Designing an antibody against a Treponema HMA domain-containing protein

The surface that the antibody covered on this HMA domain-containing protein from Treponema was built around two loops, one near each end of the target chain, bordered by parts of helices and strands. It offered exposed backbone for hydrogen bonding, several charged side chains and patches of hydrophobic surface. All structures and binding changes described here were computed predictions, not measurements.

Target sequence: MEQKIYVAGMTGSEDEQKTAAAVSAVAGVKRCVVNFEKAQVFVDYDENTADIEKTIRDAISSCGFDVLG

Starting antibody Fv: VH: QVQLVQSGAEVKETGESLNISCKVSGNSSTNYRISWVRQMPGNGLEWMGRIVPGNSYTNYRPSFQGHVTISADKSTSTAYLQWRSLKASDTAMYYCARQDPLGDSPYVSYFAFGIWGQGTMVTVSS VL: EIVMTQSPLTLPVTPGAPASISCRSSQSLLFGDDFTVIDWYLQKPGQSPQLLIYLESNRASGVPDRFSGSGSGTDFTLKISRVEAEDVGVYYCMQSLVGFDFGQGTRLEIK

Predicted starting complex, target first:
Amino acid sequence: MEQKIYVAGMTGSEDEQKTAAAVSAVAGVKRCVVNFEKAQVFVDYDENTADIEKTIRDAISSCGFDVLG
Amino acid sequence: QVQLVQSGAEVKETGESLNISCKVSGNSSTNYRISWVRQMPGNGLEWMGRIVPGNSYTNYRPSFQGHVTISADKSTSTAYLQWRSLKASDTAMYYCARQDPLGDSPYVSYFAFGIWGQGTMVTVSS
Amino acid sequence: EIVMTQSPLTLPVTPGAPASISCRSSQSLLFGDDFTVIDWYLQKPGQSPQLLIYLESNRASGVPDRFSGSGSGTDFTLKISRVEAEDVGVYYCMQSLVGFDFGQGTRLEIK
């Protein structure tokens, strides 16, 4: 399952790396690409993992960024 | 009720170190962030950086990266802004600001600067 | 960095009259599912800033309904339907889409 999540507040590549690390650590996430200039996180994940969409969003928010969709 | 109480005004010389504080008092929730905002004399507001106290994640405006350090002590509910070597251009009012989640949607998490400290005036002379 | 440009820089208003403050961003703040990532703050004389409006048009808790925000993409407006003496201060717009950038401020005065 592939999803684009809109994420505000990142300022550079260090924020991308922190966000990518946090999202990749979520069980069921297969791959993750973060682009701070486009305010986007692309994620591919196993849709059968319970609550994975919320867990991904919580991981992003824990880095100090705002989830917009 | 949550309040942010900052340390008192500072008068310093260039090259000195400084650590100013922002204490969170009152009933504190778990999901918040602390930012530091600079206001140079006669000028507007400039965001410097932010910390998530629960996990110590920080992010900085690139122009401040390496010039200041933001940290937090969970045991005292206090955030810090630190300079290793002050410059005259560091003369400013410094605010801490707390962000809490806004809105009621489980899919939207937005954090605005809803609670501000009283400010700490820092004066740096050569 | 997104440049936020406010106008006017100084706004004298007769008590009870409406006021309008403009803010323009150097790139679009409309993003995702119709979110516009702009907030408004007021700094009253001798005080810390306080949040007025978040995400373009949402009033923060305790903010009177005479304050409203609106805009499109890159052009945003804060309106005060009836200015009161306690509204004096400097108004800042702020983008939070990529980092955080404030406008230079609009000083509202009672004449």

Residues are numbered sequentially along each chain, not by an antibody scheme, and binder residues carry the label VH or VL. Each mutant was made from the working design, meaning the best design up to that point.

In the starting model, VH lay mainly against target residues S61 to L68, while the third hypervariable loop of VL, CDR-L3, paired with the backbone of target G9 and M10.

The first mutant combined VH R33Y, VH V108M and VL S96E, and was predicted to diminish binding greatly. VH R33, in CDR-H1, had formed a salt bridge with target D66 and hydrogen bonds to the backbone of S61, G64 and F65. VL S96 had bonded to target G9, and VH V108 had only grazed V67. The mutant could not be placed reliably. Tyrosine lacks arginine's charge and its multiple hydrogen bond donors, which made that mutation a plausible cause.

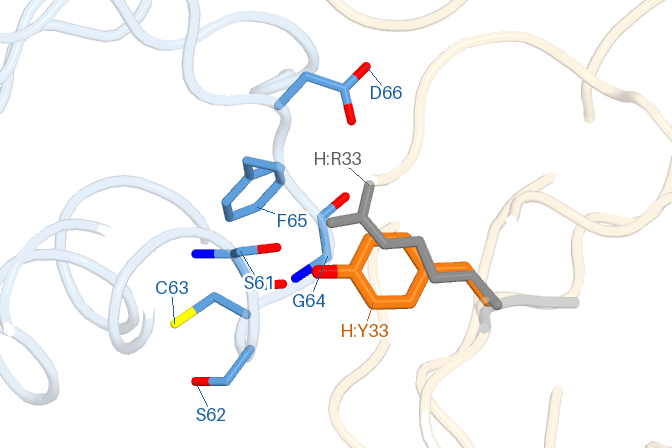
VH R33Y, laid onto the earlier pose, is shown beside target S61, G64, F65 and D66, with the old side chain gray, the new one orange and target residues blue. These views use one predicted model apiece and draw its polar contacts as dashes; the description keeps to bonds found in a majority of the models.

VH R50S, VH T58R and VL F31H together gave a large predicted loss. In CDR-H2, VH R50 had bonded to the backbone of target G64, and the backbone of VH T58 to K18. VL F31, in CDR-L1, had rested against target Y6, K38 and A39. No dependable complex emerged, though serine was probably too short to reach where arginine had.

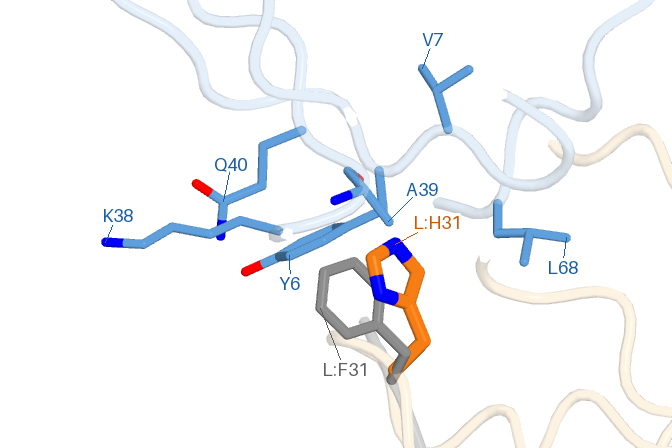
VL F31H is shown with target Y6, K38, A39 and L68.

With VH F111R, VL S96D and VL G99S, predicted affinity fell. VH F111, in CDR-H3, had lain against target D66 and bonded to it through its backbone, while the two VL residues had paired with the backbone of target G9 and M10. An arginine near an aspartate might look attractive, but the binding geometry became uncertain and gave no evidence of a new salt bridge.

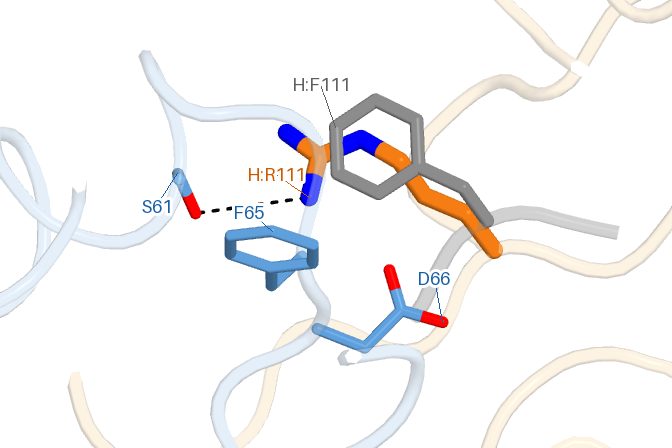
VH F111R is shown with target S61, F65 and D66.

The pair VH Y107F and VH F111D was expected to reduce affinity sharply. VH Y107 had made only glancing contact with target R57, V67 and G69. The mutant had no trustworthy placement, but trading the ring of VH F111 for a carboxylate beside target D66 probably replaced packing with repulsion.

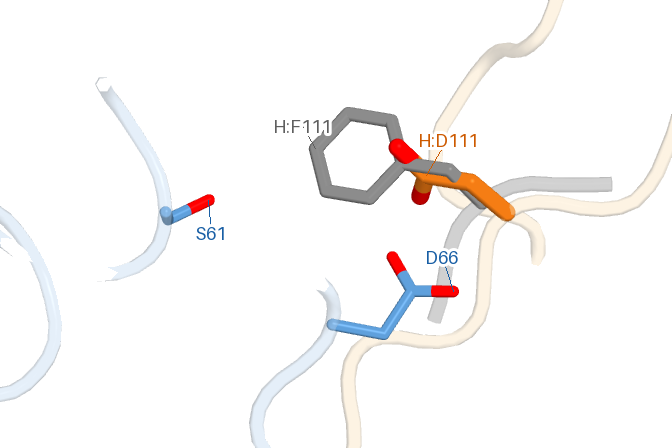
VH F111D is shown with target S61 and D66.

When VH S109D was combined with VL G99F, the modelled interface deteriorated badly. Both original residues had made backbone-to-backbone hydrogen bonds, VH S109 with target V67 and VL G99 with target M10. Such close approaches may leave little room for added charge or bulk, although no clear pose was available to confirm this. The starting antibody remained the working design.

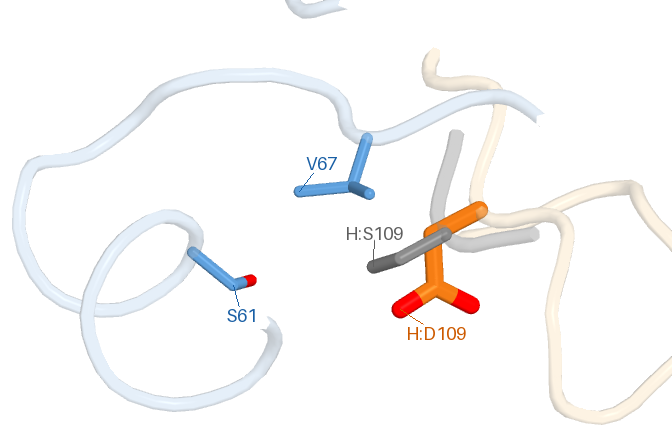
VH S109D is shown with target S61 and V67.

The mutant carrying VH L102S, VH Y110K and VL V98I was predicted to boost binding. VL V98 had touched target F36, and the larger isoleucine reached E37 as well. VH K110 gave up the tyrosine's packing on target D66 and L68, and VH position 102 had no stable contact before or after. Elsewhere, VH N59 gained a hydrogen bond to the backbone of target G9, while VH S109 lost its bond to V67. A fuller fit against the helix may have helped, but no mutation was tested alone. All three entered the working design.

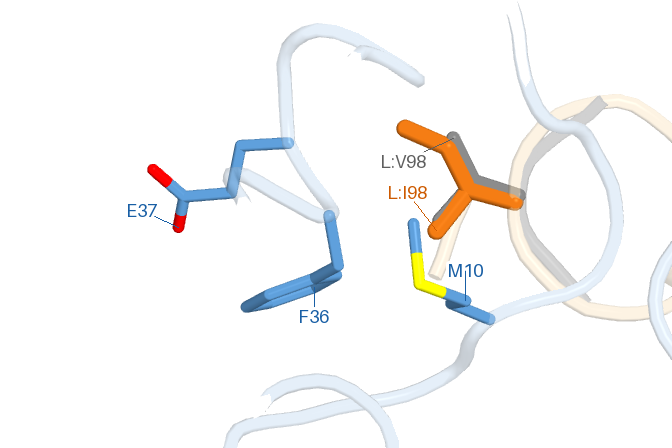
VL V98I is shown with target M10, F36 and E37.

VH S105T with VL L97R brought a predicted loss. VH position 105 made no lasting contact in either form. VL R97 kept the leucine's backbone bond to target G9 and its packing on A39, and even added a hydrogen bond to the backbone of K38. The contacts therefore did not explain the result.

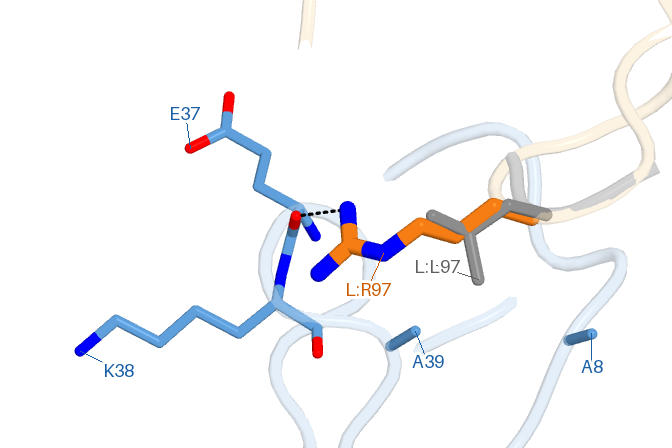
VL L97R is shown with target A8, E37, K38 and A39.

With VH T58G and VL L97K, predicted affinity rose. VH G58 retained the backbone bond to target K18, which required no side chain, and VL K97 retained the contacts with target G9 and A39. The additions came elsewhere, as VH Q99 bonded to target D66 and VL F31 settled against A39. Since arginine at VL 97 had accompanied a loss, positive charge alone was an unlikely explanation, and a small shift of the loops was one possibility. Both mutations were carried forward.

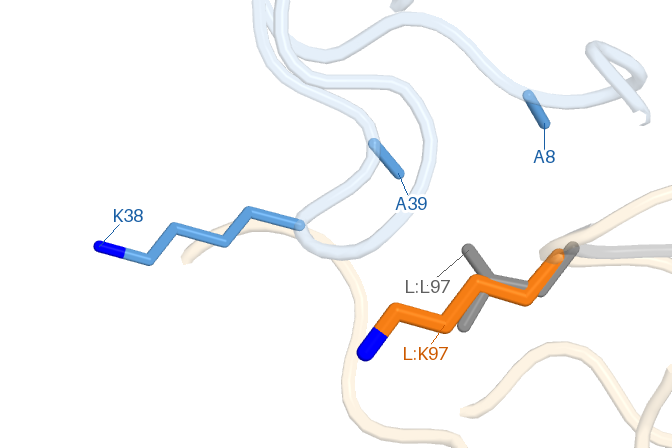
VL L97K is shown with target A8, K38 and A39.

VL F31L and VL G32R left predicted binding about the same. The leucine held on to target Y6, A39 and L68 but no longer reached V7 and A8. The arginine leaned on target Y6, which the glycine had scarcely touched. This patch seemed to tolerate a smaller hydrophobic residue, but neither mutation was kept.

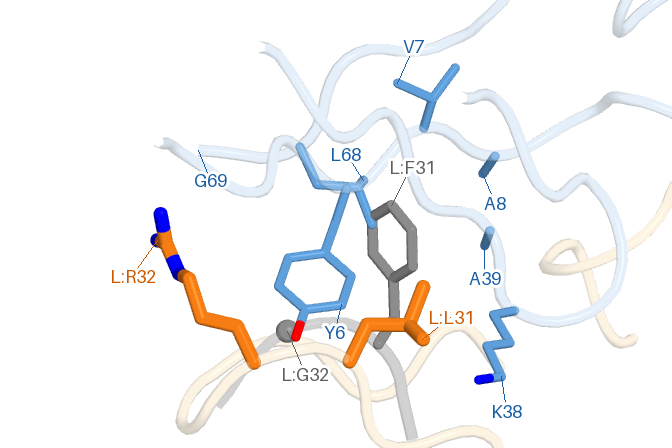
VL F31L and VL G32R are shown with target Y6, V7, A8, A39 and L68.

Combining VH R50S, VH V52N and VH Q99R was expected to reduce affinity severely. In the working design, VH R50 bonded to the backbone of target G64 and formed a salt bridge with D66, VH Q99 also bonded to D66, and VH V52 brushed G64. The mutant found no convincing position on the target. Both mutants containing VH R50S had fared very poorly, which suggested, without proving, that this arginine mattered.

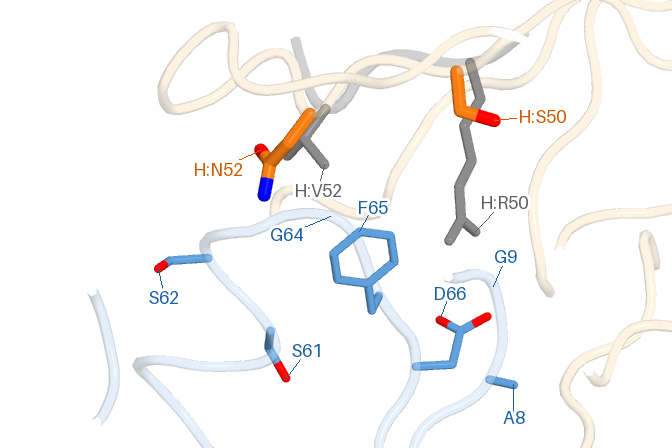
VH R50S and VH V52N are shown with target G64, F65 and D66.

A large predicted loss followed VH F111Q and VL F100Y. VH F111 had packed against target A8 and D66, whereas the glutamine touched D66 and L68. VL position 100 stayed at the fringe of contact. Farther away, VH Y57 lost target C63, and VH N59 lost its bond to G9 and its packing on D15. Every mutant replacing VH F111 with a polar or charged residue had done worse, so the ring may have helped seat VH as a whole.

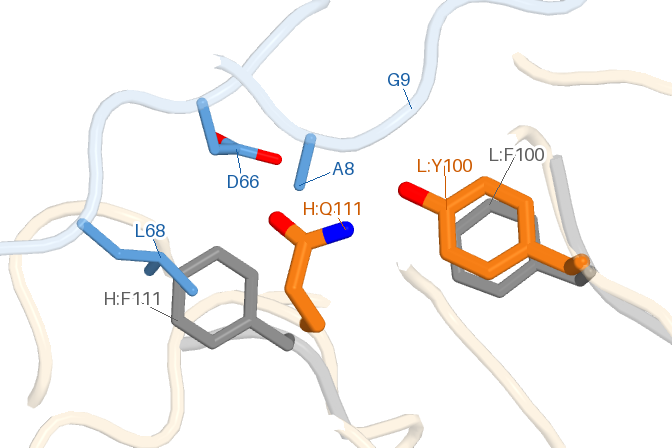
VH F111Q and VL F100Y are shown with target A8, G9, D66 and L68.

VH R33M with VL I98S was predicted to diminish binding steeply. Methionine is long, but it cannot reproduce arginine's salt bridge to target D66 or its hydrogen bonds to S61 and F65. Serine lacks the hydrocarbon bulk that VL I98 had laid against target F36 and E37. Either change could have contributed, and the mutant's placement was too uncertain to separate them.

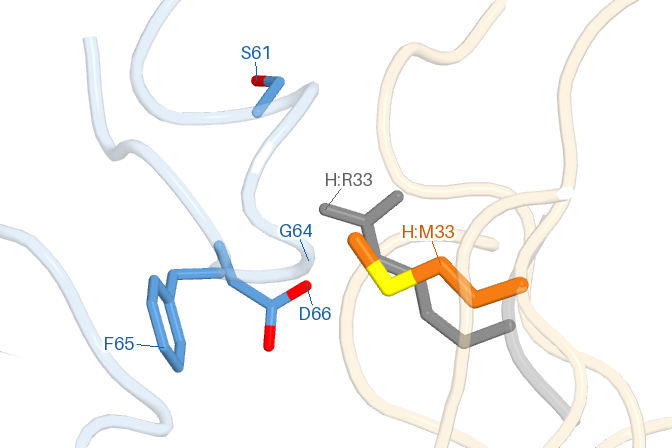
VH R33M is shown with target S61, G64, F65 and D66.

Under VH N55D and VH Y57G, the modelled interface deteriorated greatly. The aspartate exchanged a hydrogen bond to the backbone of target S62 for a salt bridge with K18. The glycine abandoned the tyrosine's packing on target S62 and C63, and VH N59 again lost contacts with G9 and D15. The new salt bridge apparently could not make up for what was removed.

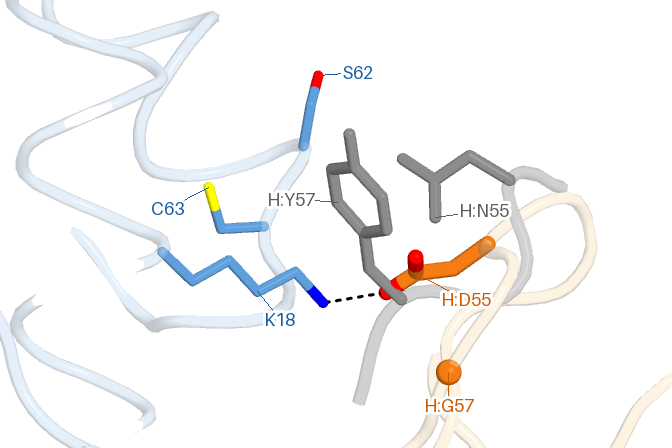
VH Y57G and VH N55D are shown with target K18, S62 and C63, the old binder laid onto the new pose.

For VH R33K with VH N59R, predicted affinity fell a long way. The lysine preserved the salt bridge to target D66 but lost the hydrogen bonds to S61 and F65, suggesting that charge was only part of arginine's role. VH R59 formed a salt bridge with target D15, but it gave up the asparagine's bond to G9 and brought positive charge close to K18. VH Y60 also lost its backbone bond to target T11.

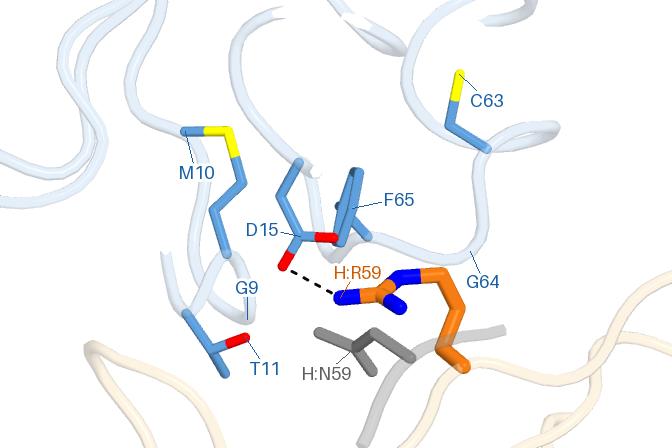
VH N59R is shown with target G9, T11, D15 and F65.

VH N59D and VL F31L produced a heavy predicted loss. VH N59 had hydrogen-bonded to target D15 and the backbone of G9, and VL F31 had covered the patch around Y6. No reliable pose remained. Because VL F31L had been tolerated in another mutant, suspicion fell on the aspartate, which lacks the amide's hydrogen bond donor and would face the like charge of target D15.

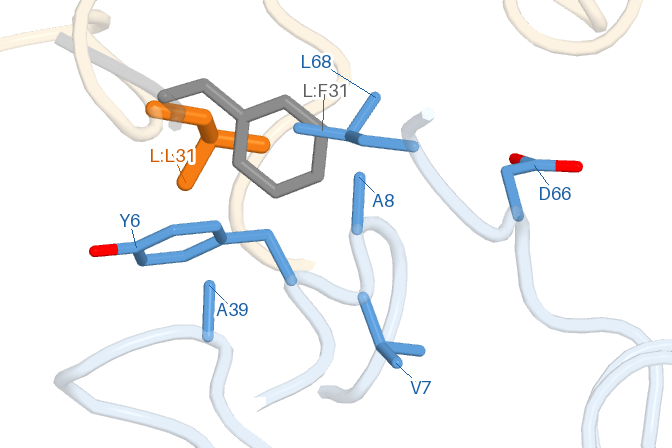
VL F31L is shown with target Y6, V7, A8, A39 and L68.

The combination of VH N55S, VL F31L and VL F35M left predicted affinity essentially level. The serine dropped the bond to target S62, the leucine still touched Y6 and L68, and the methionine took over the phenylalanine's contact with L68. Some packing by VH Y57 and VH N59 also disappeared. The mutated positions appeared fairly forgiving, and the working design stayed as it was.

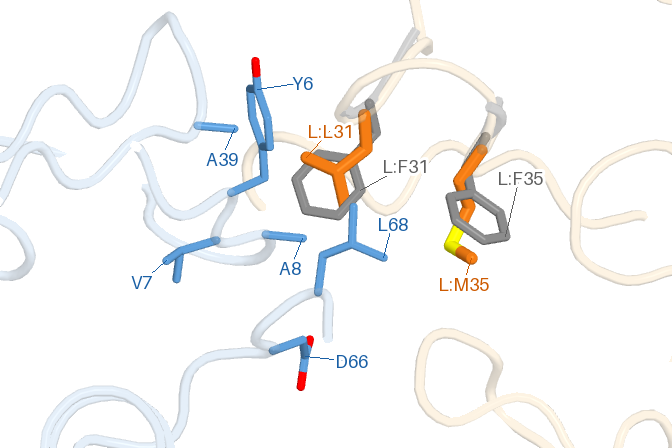
VL F31L and VL F35M are shown with target Y6, A8, A39 and L68.

VH N59K, VL F35S and VL S96D were expected to reduce affinity substantially. The lysine bonded to target T11 and formed a salt bridge with D15, but lost the asparagine's contacts with G9 and F65. VL S35 hardly reached target L68, and VL position 96 remained marginal. VH W47, N55 and Y57 lost contacts too. As with arginine at VH 59, an ion pair seemed a poor substitute for the compact amide, though the VL mutations may have shared the blame.

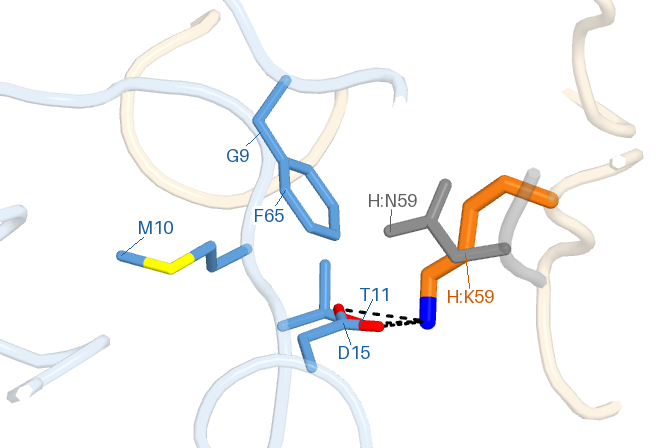
VH N59K is shown with target G9, T11, D15 and F65.

VH Y57Q with VL D33I gave a predicted gain. The glutamine kept the tyrosine's packing on target S62 and C63, which glycine had lost, and added a hydrogen bond to K18. Framework residue VH Q65 also gained a bond to target E14. VL position 33 had no persistent contact in either form, so the glutamine was the likelier contributor, although an indirect effect from VL remained possible. Both mutations joined the working design.

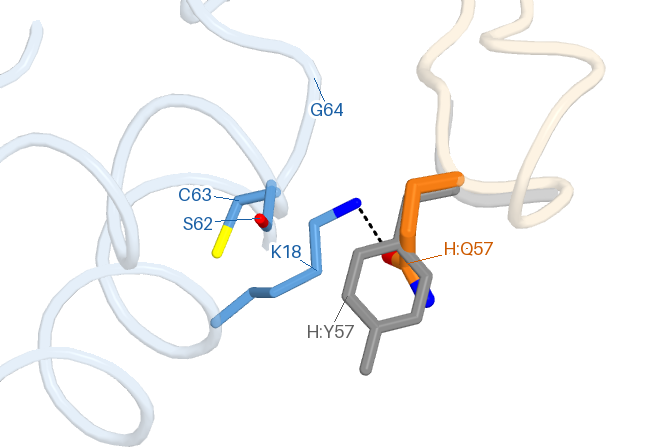
VH Y57Q is shown with target K18, S62, C63 and G64.

That mutant was the best design overall, with predicted binding far better than at the start. It carried VH Y57Q, T58G, L102S and Y110K, together with VL D33I, L97K and V98I.

Final design: VH: QVQLVQSGAEVKETGESLNISCKVSGNSSTNYRISWVRQMPGNGLEWMGRIVPGNSQGNYRPSFQGHVTISADKSTSTAYLQWRSLKASDTAMYYCARQDPSGDSPYVSKFAFGIWGQGTMVTVSS VL: EIVMTQSPLTLPVTPGAPASISCRSSQSLLFGIDFTVIDWYLQKPGQSPQLLIYLESNRASGVPDRFSGSGSGTDFTLKISRVEAEDVGVYYCMQSKIGFDFGQGTRLEIK

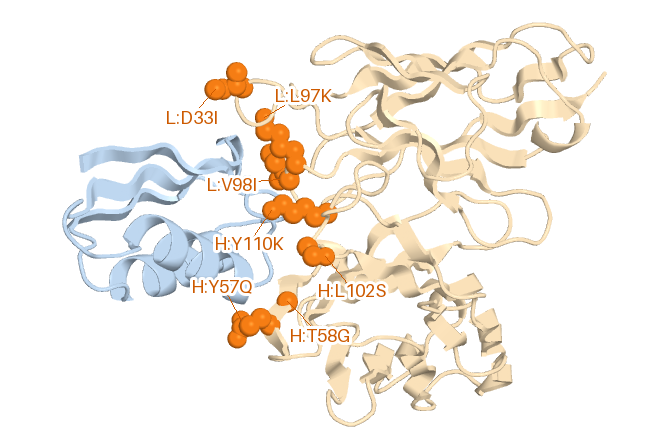
The whole final complex is shown with the target pale blue, the binder pale orange and the side chains that differ from the start as orange spheres.

The predictions favored a binder that surrounded target D66 and the neighboring backbone with hydrogen bond donors: arginines at VH 33 and 50 and glutamine at VH 99, with a phenylalanine packed alongside at VH 111. They favored a neutral asparagine at VH 59 to link target G9 and D15, and a side chain at VH 57 able to cover S62 and C63, ideally with a polar tip for K18. In VL, they favored keeping the backbone pairing of positions 97 and 99 with target G9 and M10, a branched hydrophobic residue at 98 against target F36, and hydrophobic residues, not necessarily aromatic, at 31 and 35.

Because mutations always came in groups, the warnings were inferences too. The predictions argued against replacing either arginine, putting a polar residue at VH 111 or a charge of either sign at VH 59, stripping the side chain from VH 57, enlarging VL G99, or placing an acid at VL 96. On this surface, they consistently preferred the existing hydrogen bonds and packing to a new salt bridge gained at their expense.